The target is the periplasmic component of a bacterial ABC-type sugar transport system: MRTLAELVDTREPGWPLVEQMIEAATNRVEVLPAEPEDGARALVGIQVTTRSPMGAMAYRTGGLLVDHGWMRILGAGSARLPRDLARWNFPSGLPHAPRLPGAFLVADDVLGGFFAMNGGAFEGPMGNVFYFAPDTLVWEDLGRGYTDFLEFVFLGDLAKFYEGSRWAGWEEEVHRLSGDHAFSFHPFLFAASEGGIEGRSRRAVAIEELWNLHANDHRAQR

The starting design is a 66-residue helical minibinder: MKAKDLTEEELEEIYERAFNGDPEARRILGEILLEVAPGYDDPEDVADELLPFESIESLLKALRKR

Folding the sequences together gives this model.
Amino acid sequence: MRTLAELVDTREPGWPLVEQMIEAATNRVEVLPAEPEDGARALVGIQVTTRSPMGAMAYRTGGLLVDHGWMRILGAGSARLPRDLARWNFPSGLPHAPRLPGAFLVADDVLGGFFAMNGGAFEGPMGNVFYFAPDTLVWEDLGRGYTDFLEFVFLGDLAKFYEGSRWAGWEEEVHRLSGDHAFSFHPFLFAASEGGIEGRSRRAVAIEELWNLHANDHRAQR
Amino acid sequence: MKAKDLTEEELEEIYERAFNGDPEARRILGEILLEVAPGYDDPEDVADELLPFESIESLLKALRKR
């Protein structure tokens, strides 16, 4: 296990790149604050250097709220996003098995979709970000590494990506939702519903409940 | 060094040394990871980003399938 001093890369830091990407964003991105000791704990807990954009995210931010909080990019944790990269991925701490063996969860959304980097958990390239789609219950290769995934989040067409999944008034409702919550729909998103998303009821639940209910049950397909 | 030049036992040993911070093992593991991570071109970058959450079982599986 490397110390904080060994993980903080002053030679080729990743934060200036991430900061420039956030400044260039055309989508709504809110950078949440991190206390220095939370950033340090998150970085040590994931054992990635600040040379990488992921390490920079963990060390310098409490995470990002994207598109009124619809999508949450994990960092060191903050009042409005009270989860961090380290505890979410390694609930027992390194070197114990992560929450998703062979993958690293980097983001999620209010539908109960999850974004994870592939370290061998999925069929496909190592290092690509995969999306667990709650309407299909399948992990899909997004064809992007972490930096390219951030670029998609910041500049991509999120309305197209989530086409058919947003309801009237979603912006206000999502803004009020804590970053550790998402919506459970009835009927479930993978089940048919007359009237599409508007024909379903929804209630806020802890994101971990959706993980356990949907994504965890489909781990064995790998 | 290439994955084909190593036994699975040798890869497991390199993996454990790399995880524990051995710089030479990290460089070797990074070169091996490049064989299965086409989005990377630098062994230091791929080892840094992937090593903490991959498992040796997942790596061996990926190498066998290519």
């Amino acid at each position: 296990m490397r110390t904080l001093a060994e993980l903080v890369d002053t030679r080729e830091p990743g934060w200036p790149l991430v900061e420039q990407m956030i400044e260039a964003a055309t989508n709504r991105v809110e950078v949440l604050p991190a206390e220095p000791e939370d950033g340090a704990r998150a970085l040590v807990g994931i054992q990635v250097t600040t040379r990488s954009p992921m390490g920079a995210m963990a060390y310098r931010t409490g995470g990002l709220l994207v598109d009124h909080g619809w999508m949450r990019i994990l960092g060191a944790g903050s009042a409005r996003l009270p989860r961090d990269l380290a505890r979410w991925n390694f609930p027992s701490g390194l070197p114990h098995a992560p929450r998703l063996p062979g993958a690293f969860l980097v983001a999620d959304d209010v539908l109960g979709g999850f974004f994870a980097m592939n370290g061998g958990a999925f069929e496909g390239p190592m290092g690509n970000v995969f999306y667990f789609a709650p309407d299909t219950l399948v992990w899909e290769d997004l064809g992007r590494g972490y930096t390219d995934f951030l670029e998609f989040v910041f500049l991509g067409d999120l309305a197209k990506f989530y086409e058919g999944s947003r309801w009237a008034g979603w912006e206000e409702e999502v803004h009020r939702l804590s970053g550790d919550h998402a919506f459970s729909f009835h009927p479930f998103l993978f089940a048919a519903s007359e009237g599409g998303i508007e024909g379903r009821s929804r209630r806020a639940v802890a994101i971990e409940e959706l993980w356990n209910l949907h994504a965890n049950d489909h781990r064995a397909q790998r | 060094m290439k994955a084909k030049d190593l036994t699975e036992e040798e890869l497991e040993e390199i993996y454990e040394r790399a995880f524990n911070g051995d710089p030479e093992a990290r460089r070797i593991l990074g070169e091996i990871l490049l064989e299965v991570a086409p989005g990377y071109d630098d062994p230091e970058d791929v080892a840094d980003e992937l090593l903490p959450f991959e498992s040796i079982e997942s790596l061996l599986k990926a190498l066998r399938k290519r």

The site consists mostly of target loops. On one side, the target's R2 and R51 pair with acidic residues in and just before binder helix 3. On the other, binder F53 rests against the target's strand residues A103, F104 and M117, while binder V36, A37 and L50 gather around M126, part of a target loop that also presents G119, E123 and G127. All structures and binding outcomes here are computational estimates, and none has been measured. Each trial mutates the best design so far, called the reference, and is compared with it.

Trial 1 makes Y40Q, and in its presence predicted binding to the target appears diminished. Binder Y40 lies in the loop between helices 2 and 3, where it brushes the target's M117, M126 and G127. Glutamine only grazes target G127 and G145, and elsewhere binder F19 loses its contact with target P95. The ring may give the two methionines useful nonpolar cover that a flexible amide cannot supply, so the reference keeps its tyrosine.

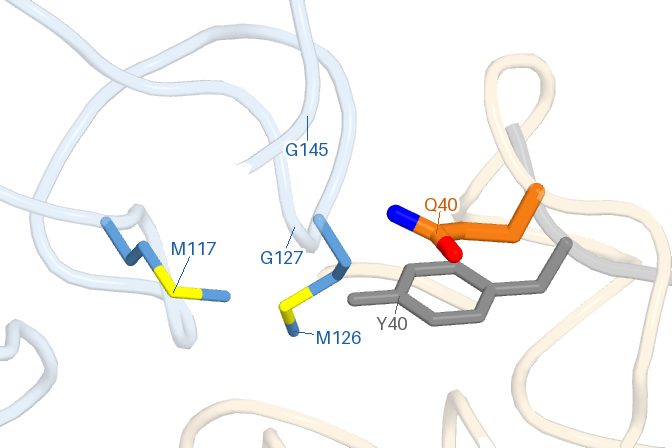
Y40Q, with the old side chain in gray, the new one in orange, and target residues M117, M126, G127 and G145 in blue. Dashes in these pictures mark polar contacts in a single prediction; the text follows the consensus of the predictions, so the two can differ.

In trial 2, the E49T variant is predicted to bind about as tightly as the reference. The glutamate in helix 3 leans on target S52, whereas threonine meets target M117. Around it, binder Y40 gains a hydrogen bond to the backbone of target G127, binder E44 replaces D45 as a partner of target R51, and binder F19 and S58 lose contacts. These gains and losses seem to cancel, and the mutation is not kept.

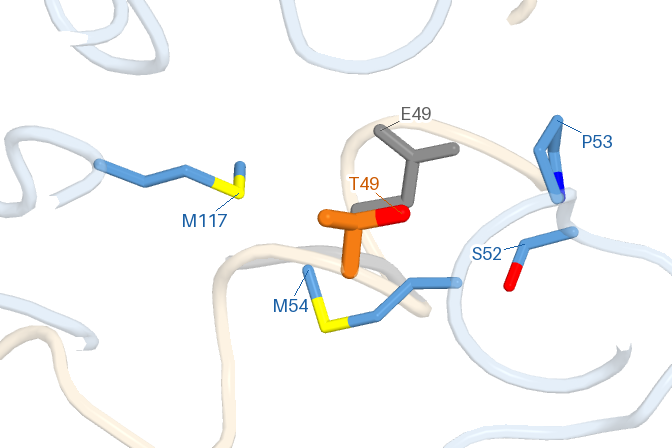
E49T with target residues S52, P53, M54 and M117.

After K65N, in trial 3, the modelled interface is plausibly as stable as before. The lysine, near the end of helix 4, lies along target E123 and forms a salt bridge with it, while asparagine makes no lasting contact. An ion pair at the rim competes with water, which may be why this one is worth little. The reference is unchanged.

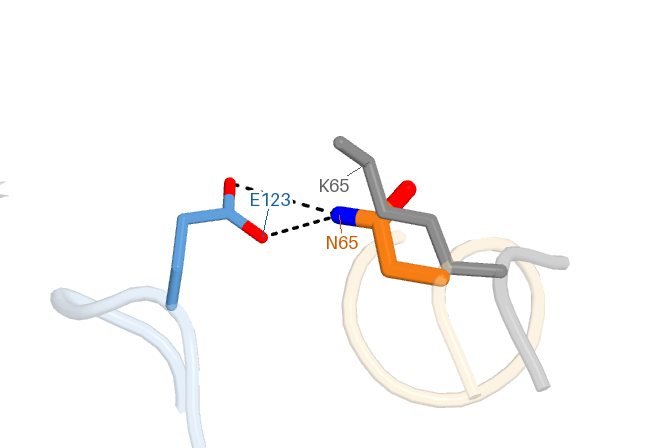
K65N with target residue E123.

Trial 4 makes P52M, and computed binding is tentatively improved. In the loop after helix 3, proline contacts only target Q47. Methionine keeps that contact and reaches on to target L94. A longer, flexible, nonpolar side chain probably buries hydrophobic surface that the compact ring leaves open, although freeing the backbone from proline could also contribute. P52M enters the reference.

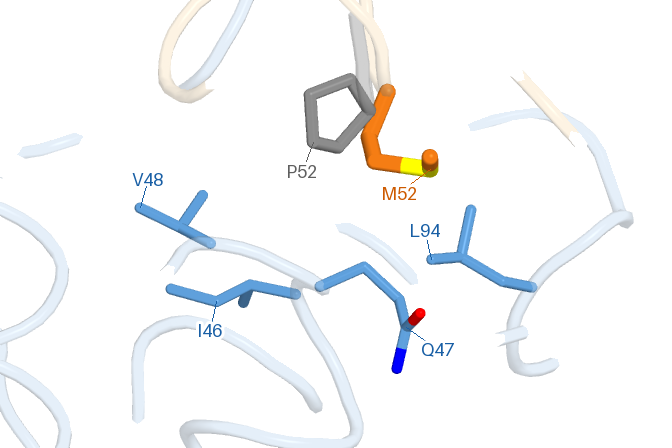
P52M with target residues I46, Q47, V48 and L94.

In the presence of G39N, trial 5, predicted binding appears unaffected. The glycine, in the loop after helix 2, has no persistent partner. Asparagine hydrogen-bonds to target N128 and the backbone of target G143, and rests against target R144. Polar groups must shed water to make such bonds, so the net return may be small. Glycine stays.

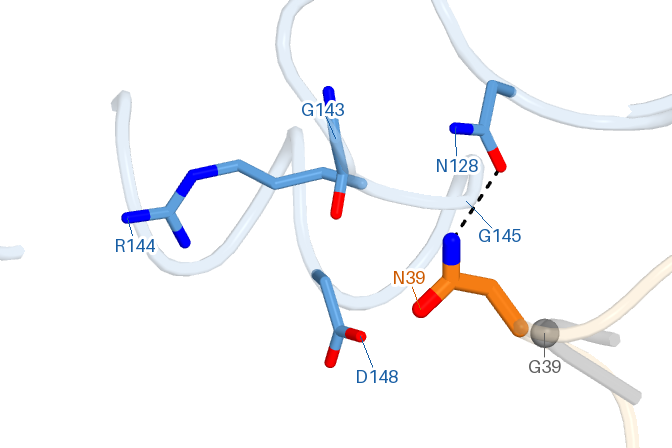
G39N with target residues N128, G143, R144, G145 and D148.

In trial 6, the D48K variant is predicted to bind far less tightly than the reference. From helix 3, binder D48 forms a salt bridge with target R2, nestles against target V48 and T49, and hydrogen-bonds to both the side chain and backbone of that threonine. The lysine variant cannot be placed reliably on the target, so its contacts are unknown. A long, positive side chain would presumably forfeit the hydrogen bonds and repel the arginine. The aspartate is retained.

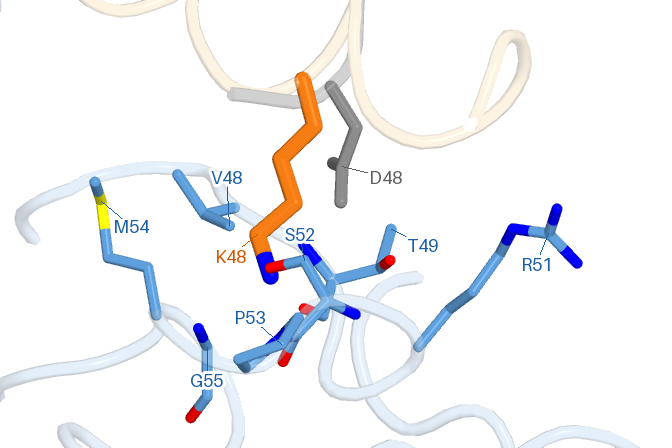
The D48K variant laid onto the reference's pose, with target residues including V48, T49, R51 and S52.

Trial 7 combines E54V/R66L, after which the modelled interface is plausibly more stable. In the loop before helix 4, binder E54 contacts target G119, and valine holds that contact while adding target M126. Its neighbour, binder F53, also picks up target N118. At the binder's C terminus, neither R66 nor L66 engages the target. The contacts suggest better nonpolar packing at position 54, but the mutations come together and neither can be credited alone. Both join P52M in the reference.

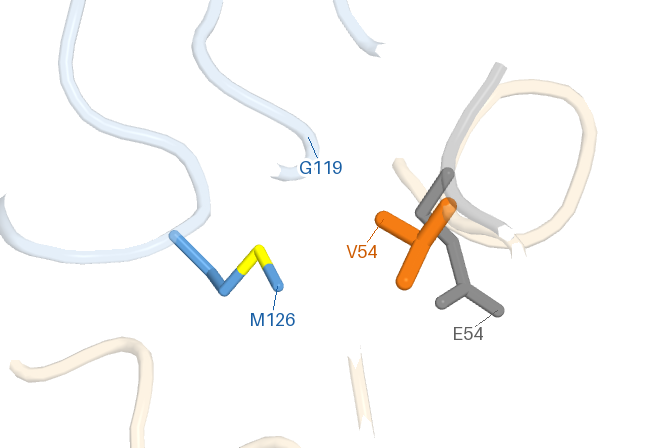
E54V with target residues G119 and M126.

With N20E, in trial 8, computed binding is tentatively unchanged. Neither asparagine nor glutamate holds a steady contact with the target from this position in helix 1, so the added charge seems to have nothing to act on. The mutation is left behind.

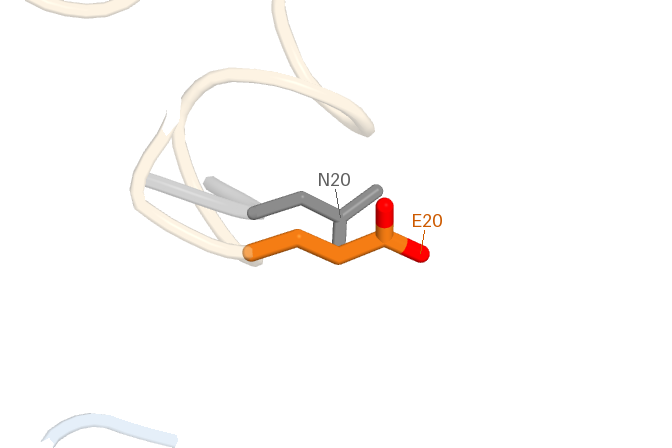
N20E, with no target residue near enough to be drawn.

Trial 9 makes S55N, and in its presence predicted binding appears enhanced. The serine, also in the loop before helix 4, only skims target G119, whereas asparagine forms a backbone-to-backbone hydrogen bond with it. Because that bond uses the main chain, the side chain probably acts indirectly, perhaps through asparagine's ease in adopting turn conformations. Other contacts shift too: binder M52 gains target I46 and F90, binder F19 gains target M1, and binder V54 lets go of target G119 and M126. S55N is carried forward.

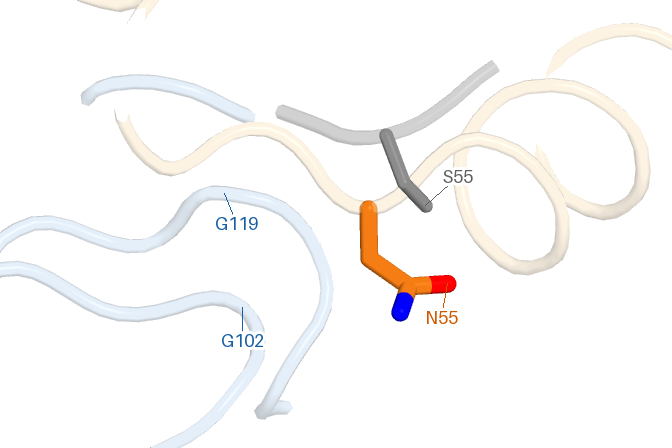
S55N with target residues G102 and G119.

In trial 10, the V36E variant is predicted to bind less tightly than the reference. At the end of helix 2, both valine and glutamate lie against target M126 and share a main-chain hydrogen bond with it. Farther away, binder K65 loses its salt bridge to target E123, and binder N20 gains a hydrogen bond to the backbone of target M1. These contacts do not readily explain the drop, though a carboxylate may be poorly solvated beside the methionine. Valine stays.

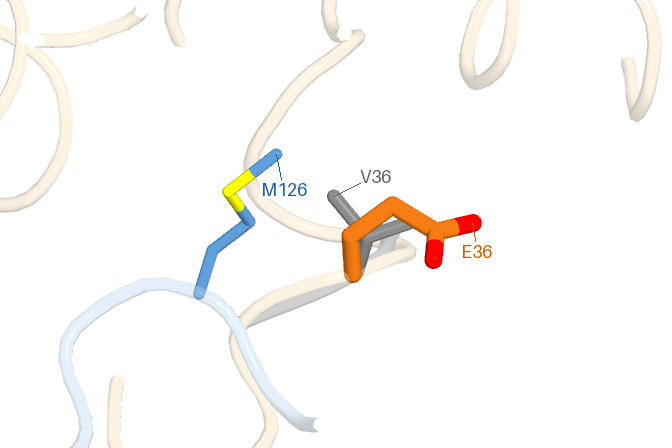
V36E with target residue M126.

After Y40E/D42Y, in trial 11, the modelled interface is plausibly much less stable. Both positions lie in the loop leading into helix 3. Binder Y40 rests on target G127, but glutamate merely grazes target T147, and tyrosine at binder position 42 reduces a salt bridge with target R51 to a glancing touch. Helix 3 suffers as well, with binder E44, E49 and L50 losing target R51, S52 and M126, respectively. The whole segment may be seated less well, though the blame cannot be divided between the mutations. Neither is kept.

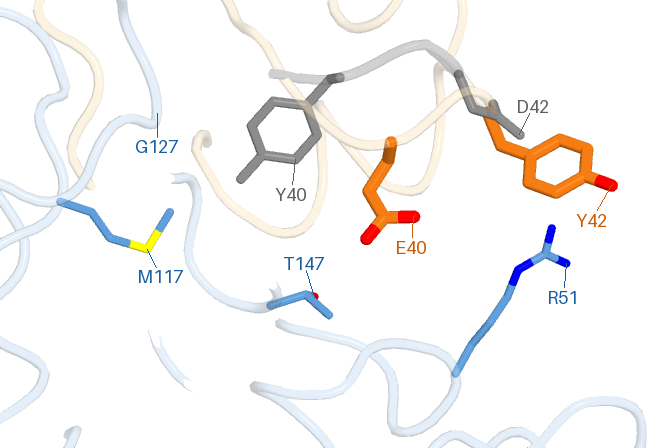
Y40E/D42Y with target residues R51, M117, G127 and T147.

Trial 12 makes E35Q, and computed binding is tentatively the same as before. This helix 2 position has no regular partner on the target as either acid or amide, which probably explains why removing the charge matters little. The reference stands.

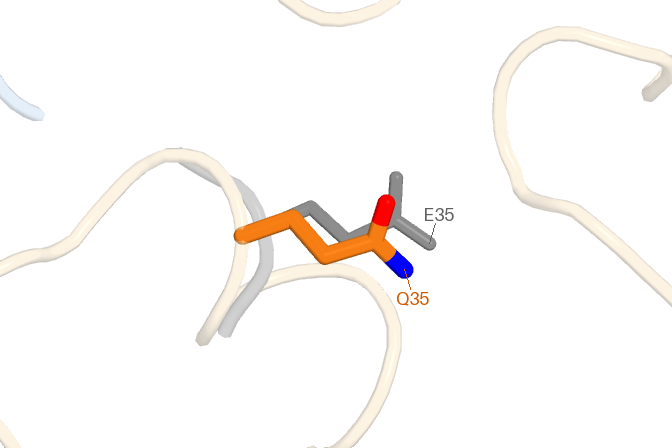
E35Q, with no target residue close enough to show.

In the presence of N20I, trial 13, predicted binding appears unaffected. In the current reference, this helix 1 asparagine just brushes target M1, and isoleucine does no more. The position seems too peripheral for a hydrophobic side chain to bury much surface, and asparagine remains.

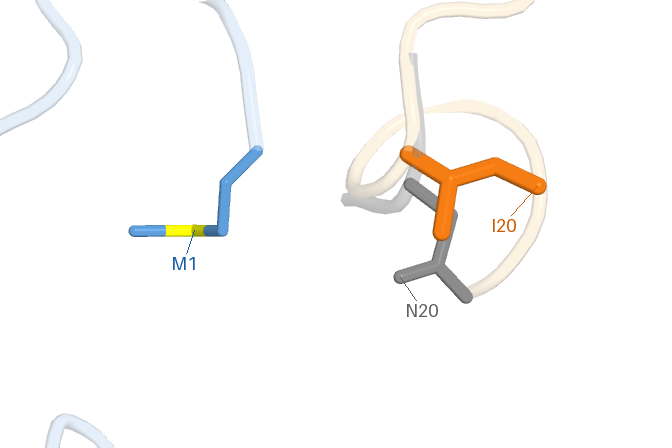
N20I with target residue M1.

In trial 14, the D48S variant is predicted to bind much less tightly than the reference. Serine preserves the hydrogen bonds from helix 3 to the side chain and backbone of target T49. It gives up the salt bridge with target R2 and the close fit against target V48 and T49, and binder F19 also parts from target M1. Taken with D48K, this suggests that hydrogen bonding is not enough and that the position needs aspartate's charge, shape or both. The mutation is dropped.

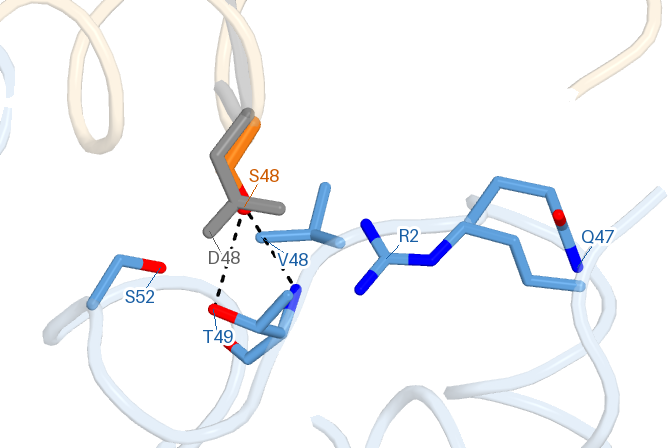
D48S with target residues R2, Q47, V48, T49 and S52.

After L50H, in trial 15, the modelled interface is plausibly far less stable. The leucine, at the end of helix 3, sits against target M126 and G127. Histidine keeps only the glycine contact, and binder F53 loses target N118. A flat, polar ring is probably a poor substitute for an aliphatic side chain in the cluster around the methionine. Leucine is retained.

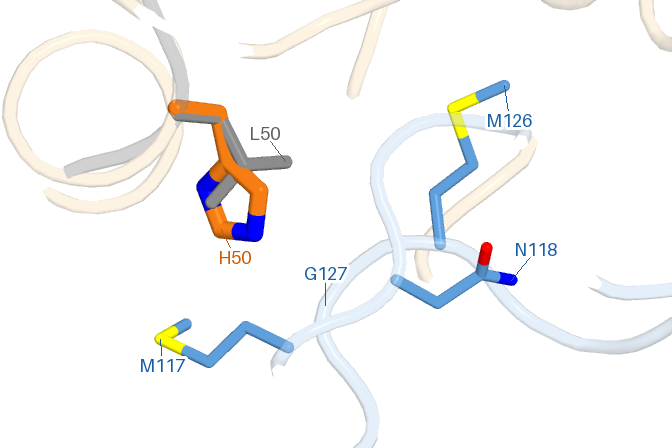
L50H with target residues M117, N118, M126 and G127.

Trial 16 combines F19L/D42N, and computed binding is tentatively unchanged. In helix 1, binder F19 contacts target M1 and P95, which leucine fails to hold. In the loop before helix 3, binder N42 only grazes target R51, where the aspartate forms a salt bridge. Binder M52 also loses target I46 and F90, and binder F53 loses target N118. The contacts do not explain why these losses cost so little, although binder E44 and D45 remain available to the arginine. Neither mutation is adopted.

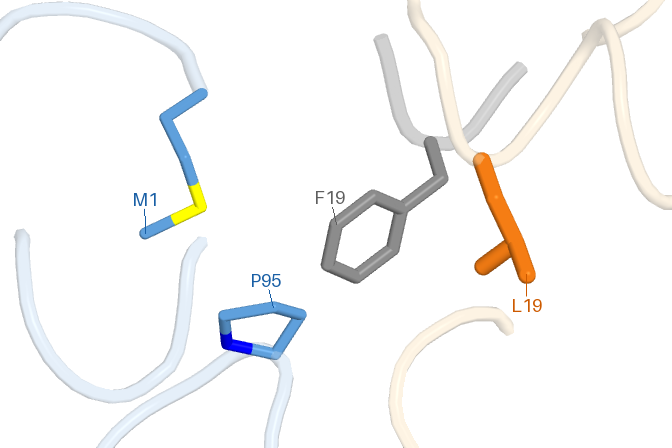
F19L with target residues M1 and P95.

The best design overall is the reference from trial 9, carrying P52M/E54V/S55N/R66L. Its interface is modelled with confidence, and it is predicted to bind far better than the starting design.

Its sequence is: MKAKDLTEEELEEIYERAFNGDPEARRILGEILLEVAPGYDDPEDVADELLMFVNIESLLKALRKL

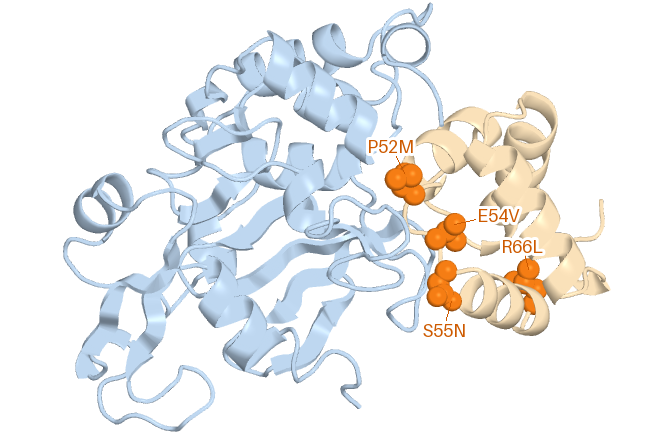
The whole final complex, with the target in pale blue, the binder in pale orange, and the side chains of P52M/E54V/S55N/R66L as orange spheres.

Against this target, the predictions favor a binder with an acidic anchor and a nonpolar cluster. The anchor is aspartate at binder position 48, facing target R2 and T49, where both lysine and serine are very costly. The cluster surrounds target M126 and G127 and does best with binder L50, V36 and the aromatic Y40. The predictions argue against histidine at 50, glutamate at 36, glutamine at 40, and the Y40E/D42Y pair.

The predicted gains all involve the binder loop between helices 3 and 4. They favor a long nonpolar side chain at 52 and asparagine at 55, whose backbone meets target G119, while valine at 54 is supported only together with leucine at 66. Binder F53 lies across the target's strands and looks central, but no trial tests it. The rim appears more forgiving: the mutations tried at binder positions 20, 35, 39, 49 and 65, and the F19L/D42N pair, leave predicted binding about the same, even when they add hydrogen bonds or remove a salt bridge.